The surface this binder covers is mostly helical and rich in positive charge, with an aromatic patch set among lysines and arginines. It belongs to an Rrf2 family transcriptional regulator from unclassified candidate division Zixibacteria.

Target sequence: MQFTRKGDYALRAMVYLADSQNSSTHTIDEISRNSKVPRHFLAKILKDLTRANLLIAVKGARGGYRLSRQASEISLLEVIEATIGQIALNLCNEGVDRCPDSETCGLYPVWDQASTAVKNIFGQTKLSSLKSK

Starting minibinder, 87 residues: PSERERRLRALRRLLRRLPPRERRRRRRRLRRMSDREVREYVRALEDFEGINLVAEVEAGGEPAGFEPEDIRNFFRDYFREVRRRRQ

Co-folded model of the target and the binder:
Amino acid sequence: MQFTRKGDYALRAMVYLADSQNSSTHTIDEISRNSKVPRHFLAKILKDLTRANLLIAVKGARGGYRLSRQASEISLLEVIEATIGQIALNLCNEGVDRCPDSETCGLYPVWDQASTAVKNIFGQTKLSSLKSK
Amino acid sequence: PSERERRLRALRRLLRRLPPRERRRRRRRLRRMSDREVREYVRALEDFEGINLVAEVEAGGEPAGFEPEDIRNFFRDYFREVRRRRQ
Repeated sequence: MQFTRKGDYALRAMVYLADSQNSSTHTIDEISRNSKVPRHFLAKILKDLTRANLLIAVKGARGGYRLSRQASEISLLEVIEATIGQIALNLCNEGVDRCPDSETCGLYPVWDQASTAVKNIFGQTKLSSLKSK
Repeated sequence: PSERERRLRALRRLLRRLPPRERRRRRRRLRRMSDREVREYVRALEDFEGINLVAEVEAGGEPAGFEPEDIRNFFRDYFREVRRRRQ
């Protein structure tokens, strides 16, 4: 896993929506302005988050997006993995076919431990504990 | 080939995921973009997905992370942004 702009933008958008928590919806333009995420990338991010059931997309002229659950129930890990995939700090952690030397690699347990530590940090952090500025 | 041509080739490879009718209009618009606009757009896509788009295309691969709907949205919104900047 590489922590890309997509992951960063997804976290920014979700922190904004968490700060605006309630039943209200927010348009893509509102989210783009307030999270400072370029609009043309935000559409894909919101689609991925909706597919992961972290957002509800509301259709129509007054439509937009809102959180599917309380901000206290959504972890950073869920947001990251919904948009950039499972955390794996090394290609070997993604599967044997991703690393030519994976079965003989003495380093695999170290990478696995590091990946788990990162997952624990993000998994223990809820959106409600973070506020947009 | 120039860096501009390499970048245009990479963007055109993304457009091959679209139906021919949709592809032609966007290819025409790409030819009108400045070197800076092409460079900035390729860099933005590469930073967003965490890939080297030019290198993946030159190796004959299909760039990951780009579904046809995403490609439509990326190009549509980018062309609107380019037009807005020129006004």

Nothing here is measured; all structures and effects on binding are computed predictions.

At the start, the binder's helix 3 lays A44 and L45 against target F41, while binder F48 nestles among target K6, Y9, F41, K44 and I45. Binder D47 and F48 also make backbone hydrogen bonds to the target's T4 to K6 stretch. On helix 5, F74 rests against target H40, F41 and K44. The binder's E67, D70 and D77 form salt bridges.

## Trial 1: D77G

When D77G goes into the starting design, predicted binding improves. In helix 5, D77 pairs with target R39 and leans on H40, whereas glycine only grazes H40. Losing a salt bridge and putting glycine in a helix are both usually costly, so I infer that the acidic side chain fits this spot poorly despite its contacts. G77 is kept.

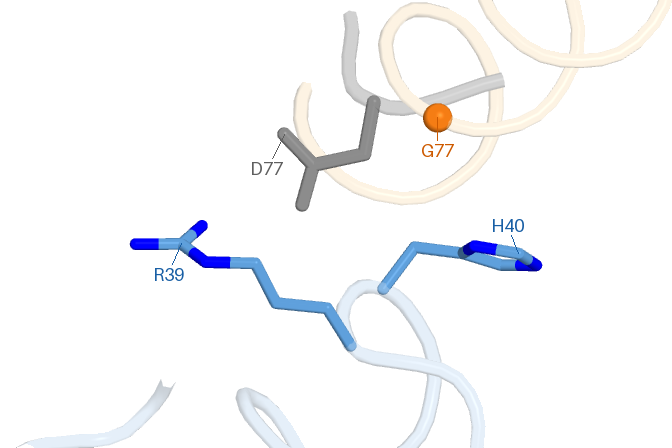
Binder edit D77G beside target R39 and H40, with the old side chain gray, the new one orange and target residues blue. Each close-up shows one of several predicted models, with close polar atoms joined by dashes; the description keeps to bonds found in a majority of the models.

## Trial 2: E69K

Computed for E69K: weaker binding than the best design so far. E69, in helix 5, only brushes target K47, and with lysine there the binder has no reliable placement. A positive charge facing K47 plausibly causes repulsion. E69 stays.

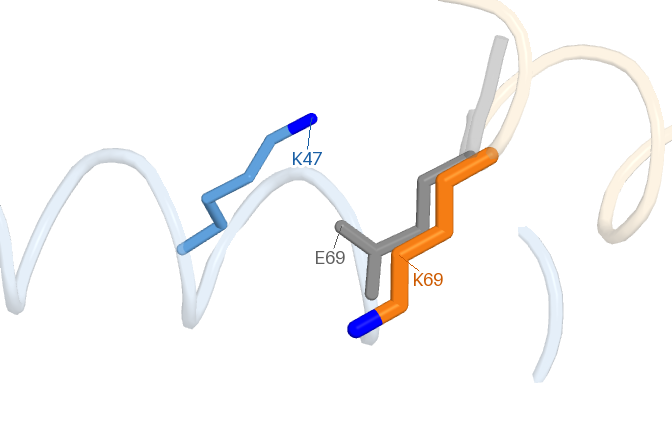
Binder edit E69K with target K47.

## Trial 3: E49Y

Here's my read on E49Y: a predicted gain in affinity. The helix 3 glutamate lightly touches target T4, K6 and K44, and tyrosine skims just T4 and K44. Elsewhere, binder G65 loses its backbone hydrogen bond to target K44, and binder R76 no longer sits near the like-charged target R39. Less repulsion might help, but the local contacts don't explain the gain. Y49 carries forward.

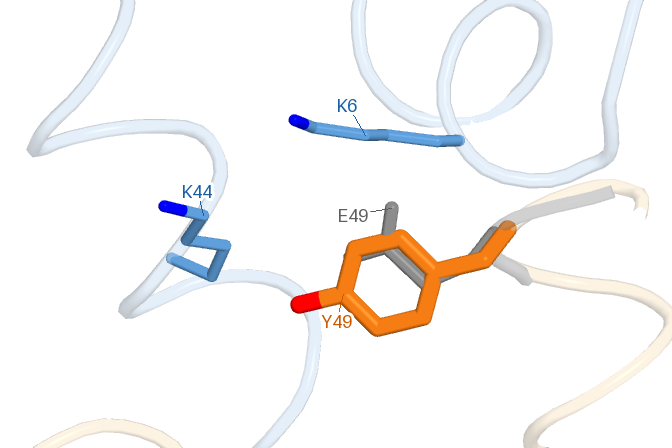
Binder edit E49Y with target K6 and K44.

## Trial 4: F48Y and N73Y

The predicted affinity with F48Y and N73Y trails that of the best design so far by a wide margin. Beforehand, F48 is surrounded by target side chains and N73, in helix 5, grazes target H40 and A43. Afterwards, no dependable bound structure emerges. A hydroxyl may be hard to accommodate in F48's snug site, though either edit could be responsible. Both are dropped.

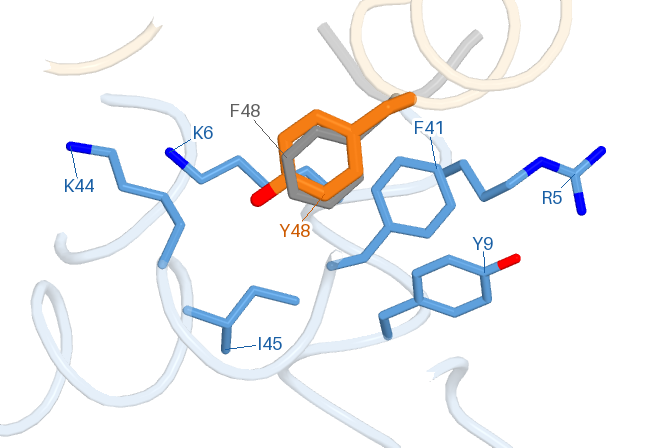
Binder edit F48Y with target R5, K6, Y9, F41, K44 and I45.

## Trial 5: E67S and G77E

With E67S and G77E installed, the binder is expected to be far inferior. Loop residue E67 bridges to target K47 and R51, and G77 hardly meets H40; the variant's position on the target is uncertain. Serine cannot supply that charge pairing, and glutamate returns an acid to position 77, so both are suspects. Neither is kept.

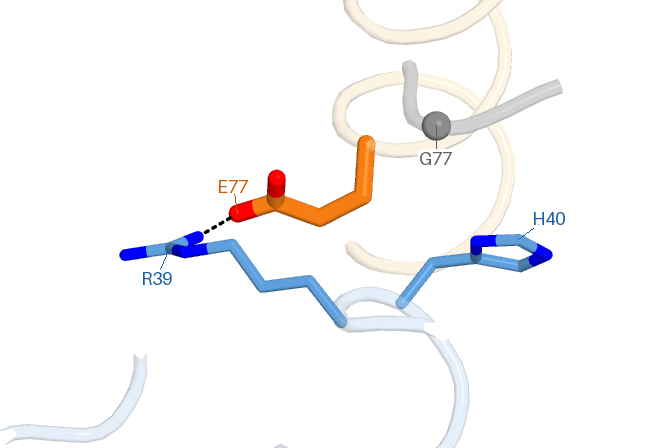
Binder edit G77E with target R39 and H40.

## Trial 6: F74Y

The F74Y variant is modelled as a better binder than the best design so far. Both rings lie against target H40, F41 and K44, so the site evidently has room for a hydroxyl, but no new contact accounts for the improvement. Y74 joins G77 and Y49.

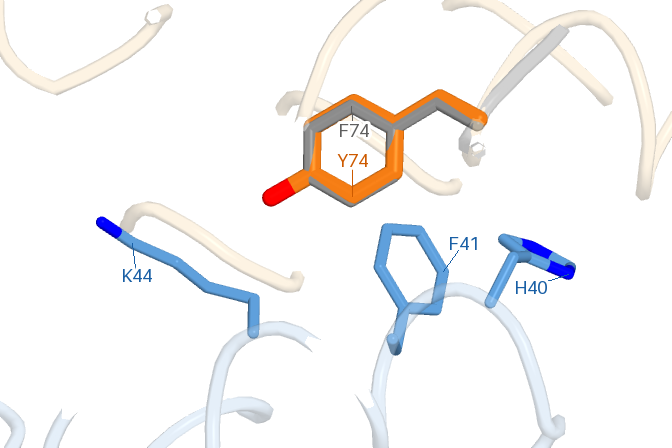
Binder edit F74Y with target H40, F41 and K44.

## Trial 7: D70E and Y78Q

When D70E and Y78Q are introduced into helix 5, predicted binding declines sharply. D70 pairs with target K44 and K47, while the longer glutamate holds only K44. Q78 gains a hydrogen bond to target H40, where tyrosine has no consistent contact. Meanwhile binder L45 comes off target F41, Y74 comes off K44, and E69 loses the salt bridge it has by now formed with K47. The interface seems to shift, though I can't assign that to one edit. Both are discarded.

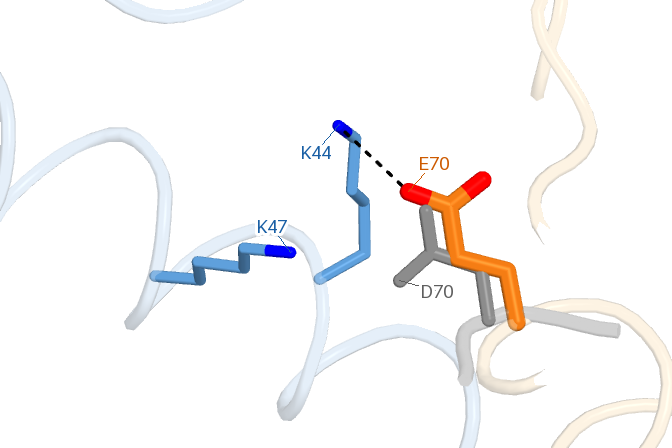
Binder edit D70E with target K44 and K47.

## Trial 8: A44S and E69K

Computed for A44S with E69K: much weaker binding. A44 ordinarily sits against target F41 and E69 pairs with target K47, but this variant cannot be placed with confidence. The charge reversal is already unfavorable alone. A polar serine against an aromatic ring may add to the cost. A44 and E69 remain.

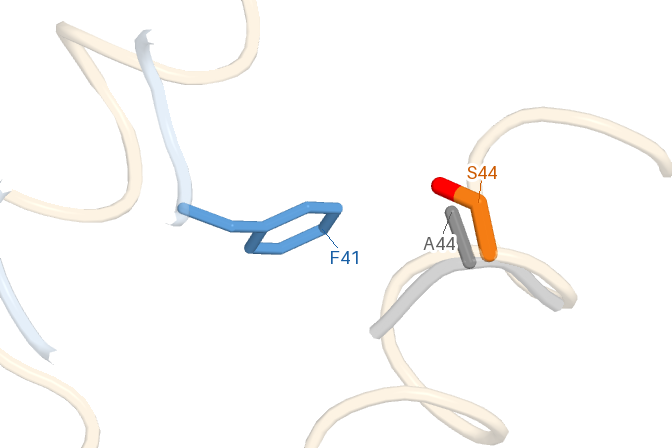
Binder edit A44S with target F41.

## Trial 9: N52D

My read on N52D: probably no real difference in predicted affinity. Neither asparagine nor aspartate at this loop position makes lasting contact with the target, so the added charge is presumably too remote to matter. N52 stays.

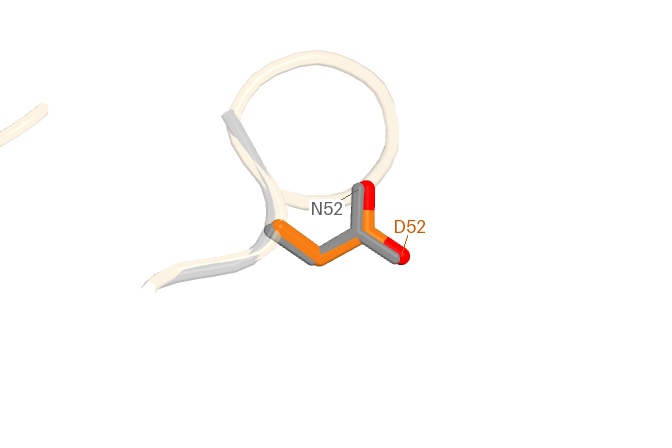
Binder edit N52D, with no target residue near enough to draw.

## Trial 10: Y74F and Y78F

The computed affinity conferred by Y74F and Y78F exceeds that of the best design so far. Position 74 keeps its packing against target H40, F41 and K44, and position 78 has no persistent target contact with either ring. Each edit removes a hydroxyl, but the contacts leave the benefit unexplained. Both carry forward.

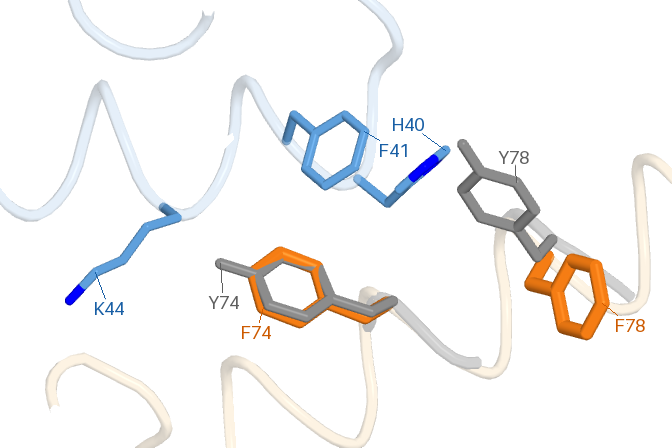
Binder edits Y74F and Y78F with target H40, F41 and K44.

## Trial 11: L45T and F74M

With L45T and F74M in place, the design is predicted to bind far less well. Unlike leucine, the shorter, more polar threonine scarcely reaches target F41. Methionine keeps target H40 but gives up F41 and K44. Stripping nonpolar cover from F41 is a likely cause, although the two edits' shares can't be separated. Neither is retained.

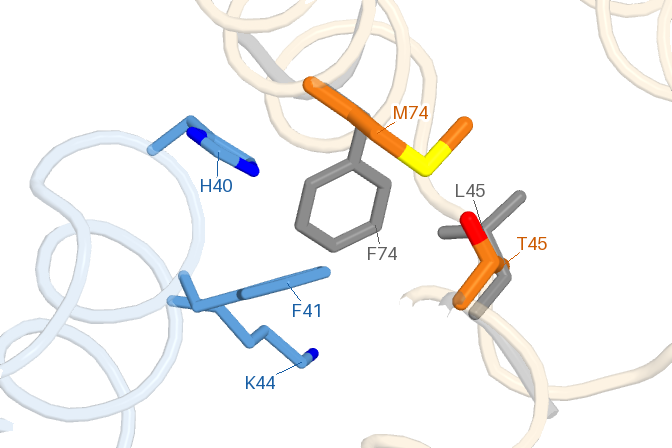
Binder edits F74M and L45T with target H40, F41 and K44.

## Trial 12: N73H

The N73H variant is modelled as a much worse binder than the best design so far. Asparagine just brushes target H40 and A43, whereas histidine presses against A43. The ring may be too bulky for helix 5 to seat comfortably, but the contacts alone don't establish that. N73 stays.

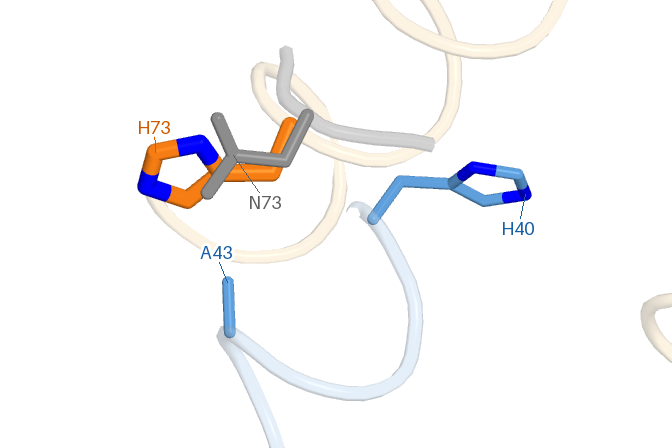
Binder edit N73H with target H40 and A43.

## Trial 13: Y49N

When Y49N is introduced, predicted binding falls steeply. Tyrosine makes glancing contact with target T4, K6 and K44, and asparagine with only T4 and K6. So small a change hardly explains the drop. Since tyrosine also beats glutamate, its bulk may be useful, and asparagine is a poor helix former besides. Y49 is retained.

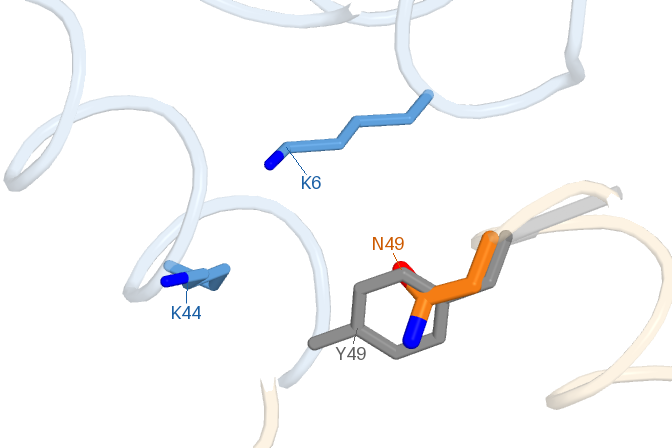
Binder edit Y49N with target K6 and K44.

## Trial 14: D70S

Computed for D70S: far weaker binding. Aspartate lies against target K44 and pairs with both K44 and K47, while neutral serine barely reaches K44. Binder E67 also switches from K47 to K44. This suggests that the two lysines need a well-placed carboxylate at 70, and that a neighboring acid can't stand in. D70 stays.

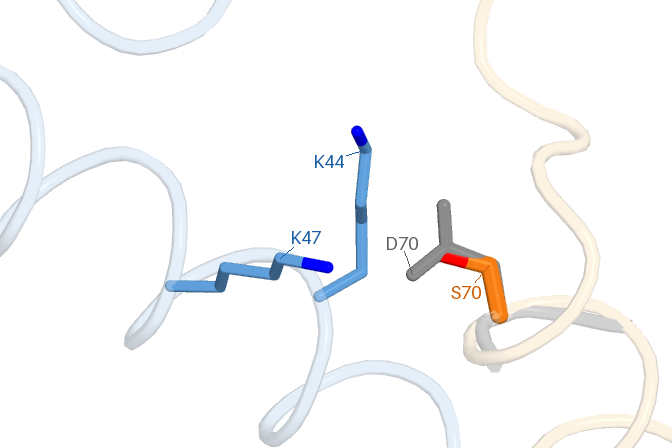
Binder edit D70S with target K44 and K47.

## Trial 15: G77E

Here's my read on G77E alone: a large predicted loss in affinity. Where glycine only grazes target H40, glutamate rests on it and forms a salt bridge with target R39, as the original aspartate does. Both acids lose to glycine, so perhaps making those contacts compromises the fit elsewhere. G77 stays.

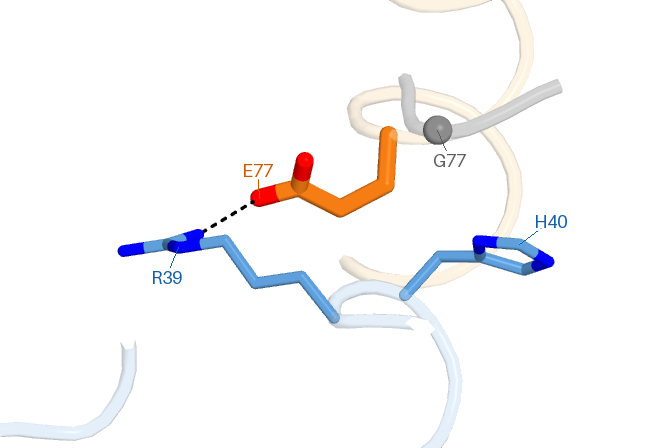
Binder edit G77E with target R39 and H40.

## Trial 16: F74Y

With F74Y installed again, now alongside F78, the binder is expected to be about equivalent. The ring still meets target H40, F41 and K44, and binder N73 now settles against H40. F74 is kept. Because the two rings perform alike here, the gain in trial 10 probably comes from Y78F, perhaps through packing within the binder.

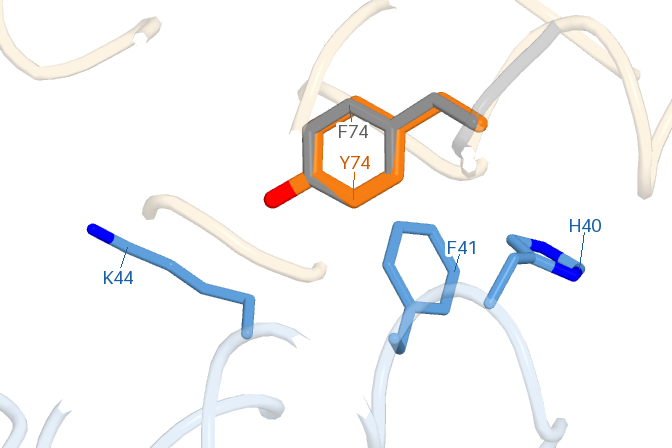
Binder edit F74Y with target H40, F41 and K44.

## The resulting design

The best design overall comes from trial 10 and differs from the start by E49Y, D77G and Y78F. It is predicted to bind far better than the starting design, with a confidently modelled interface.

Final sequence: PSERERRLRALRRLLRRLPPRERRRRRRRLRRMSDREVREYVRALEDFYGINLVAEVEAGGEPAGFEPEDIRNFFRGFFREVRRRRQ

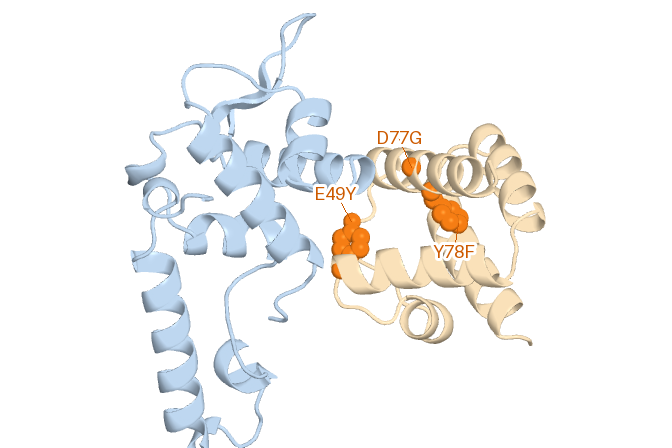
The final complex, with the target pale blue, the binder pale orange and side chains that differ from the start as orange spheres.

## What this target wants

The predictions favor a nonpolar core around target F41, made of binder A44, L45, F48 and an aromatic ring at 74, either phenylalanine or tyrosine. Backbone hydrogen bonds from binder D47 and F48 hold the target's T4 to K6 stretch. Beside that core, binder E67, E69 and D70 should stay acidic to meet target K44, K47 and R51, with the clearest evidence at 69 and 70.

At the binder's edges, the predictions favor tyrosine at 49, asparagine over histidine at 73, glycine at 77 and phenylalanine at 78, although these residues touch the target little or not at all. They argue against lysine at 69, thinner packing around target F41, and an acid at 77, even though it offers a salt bridge.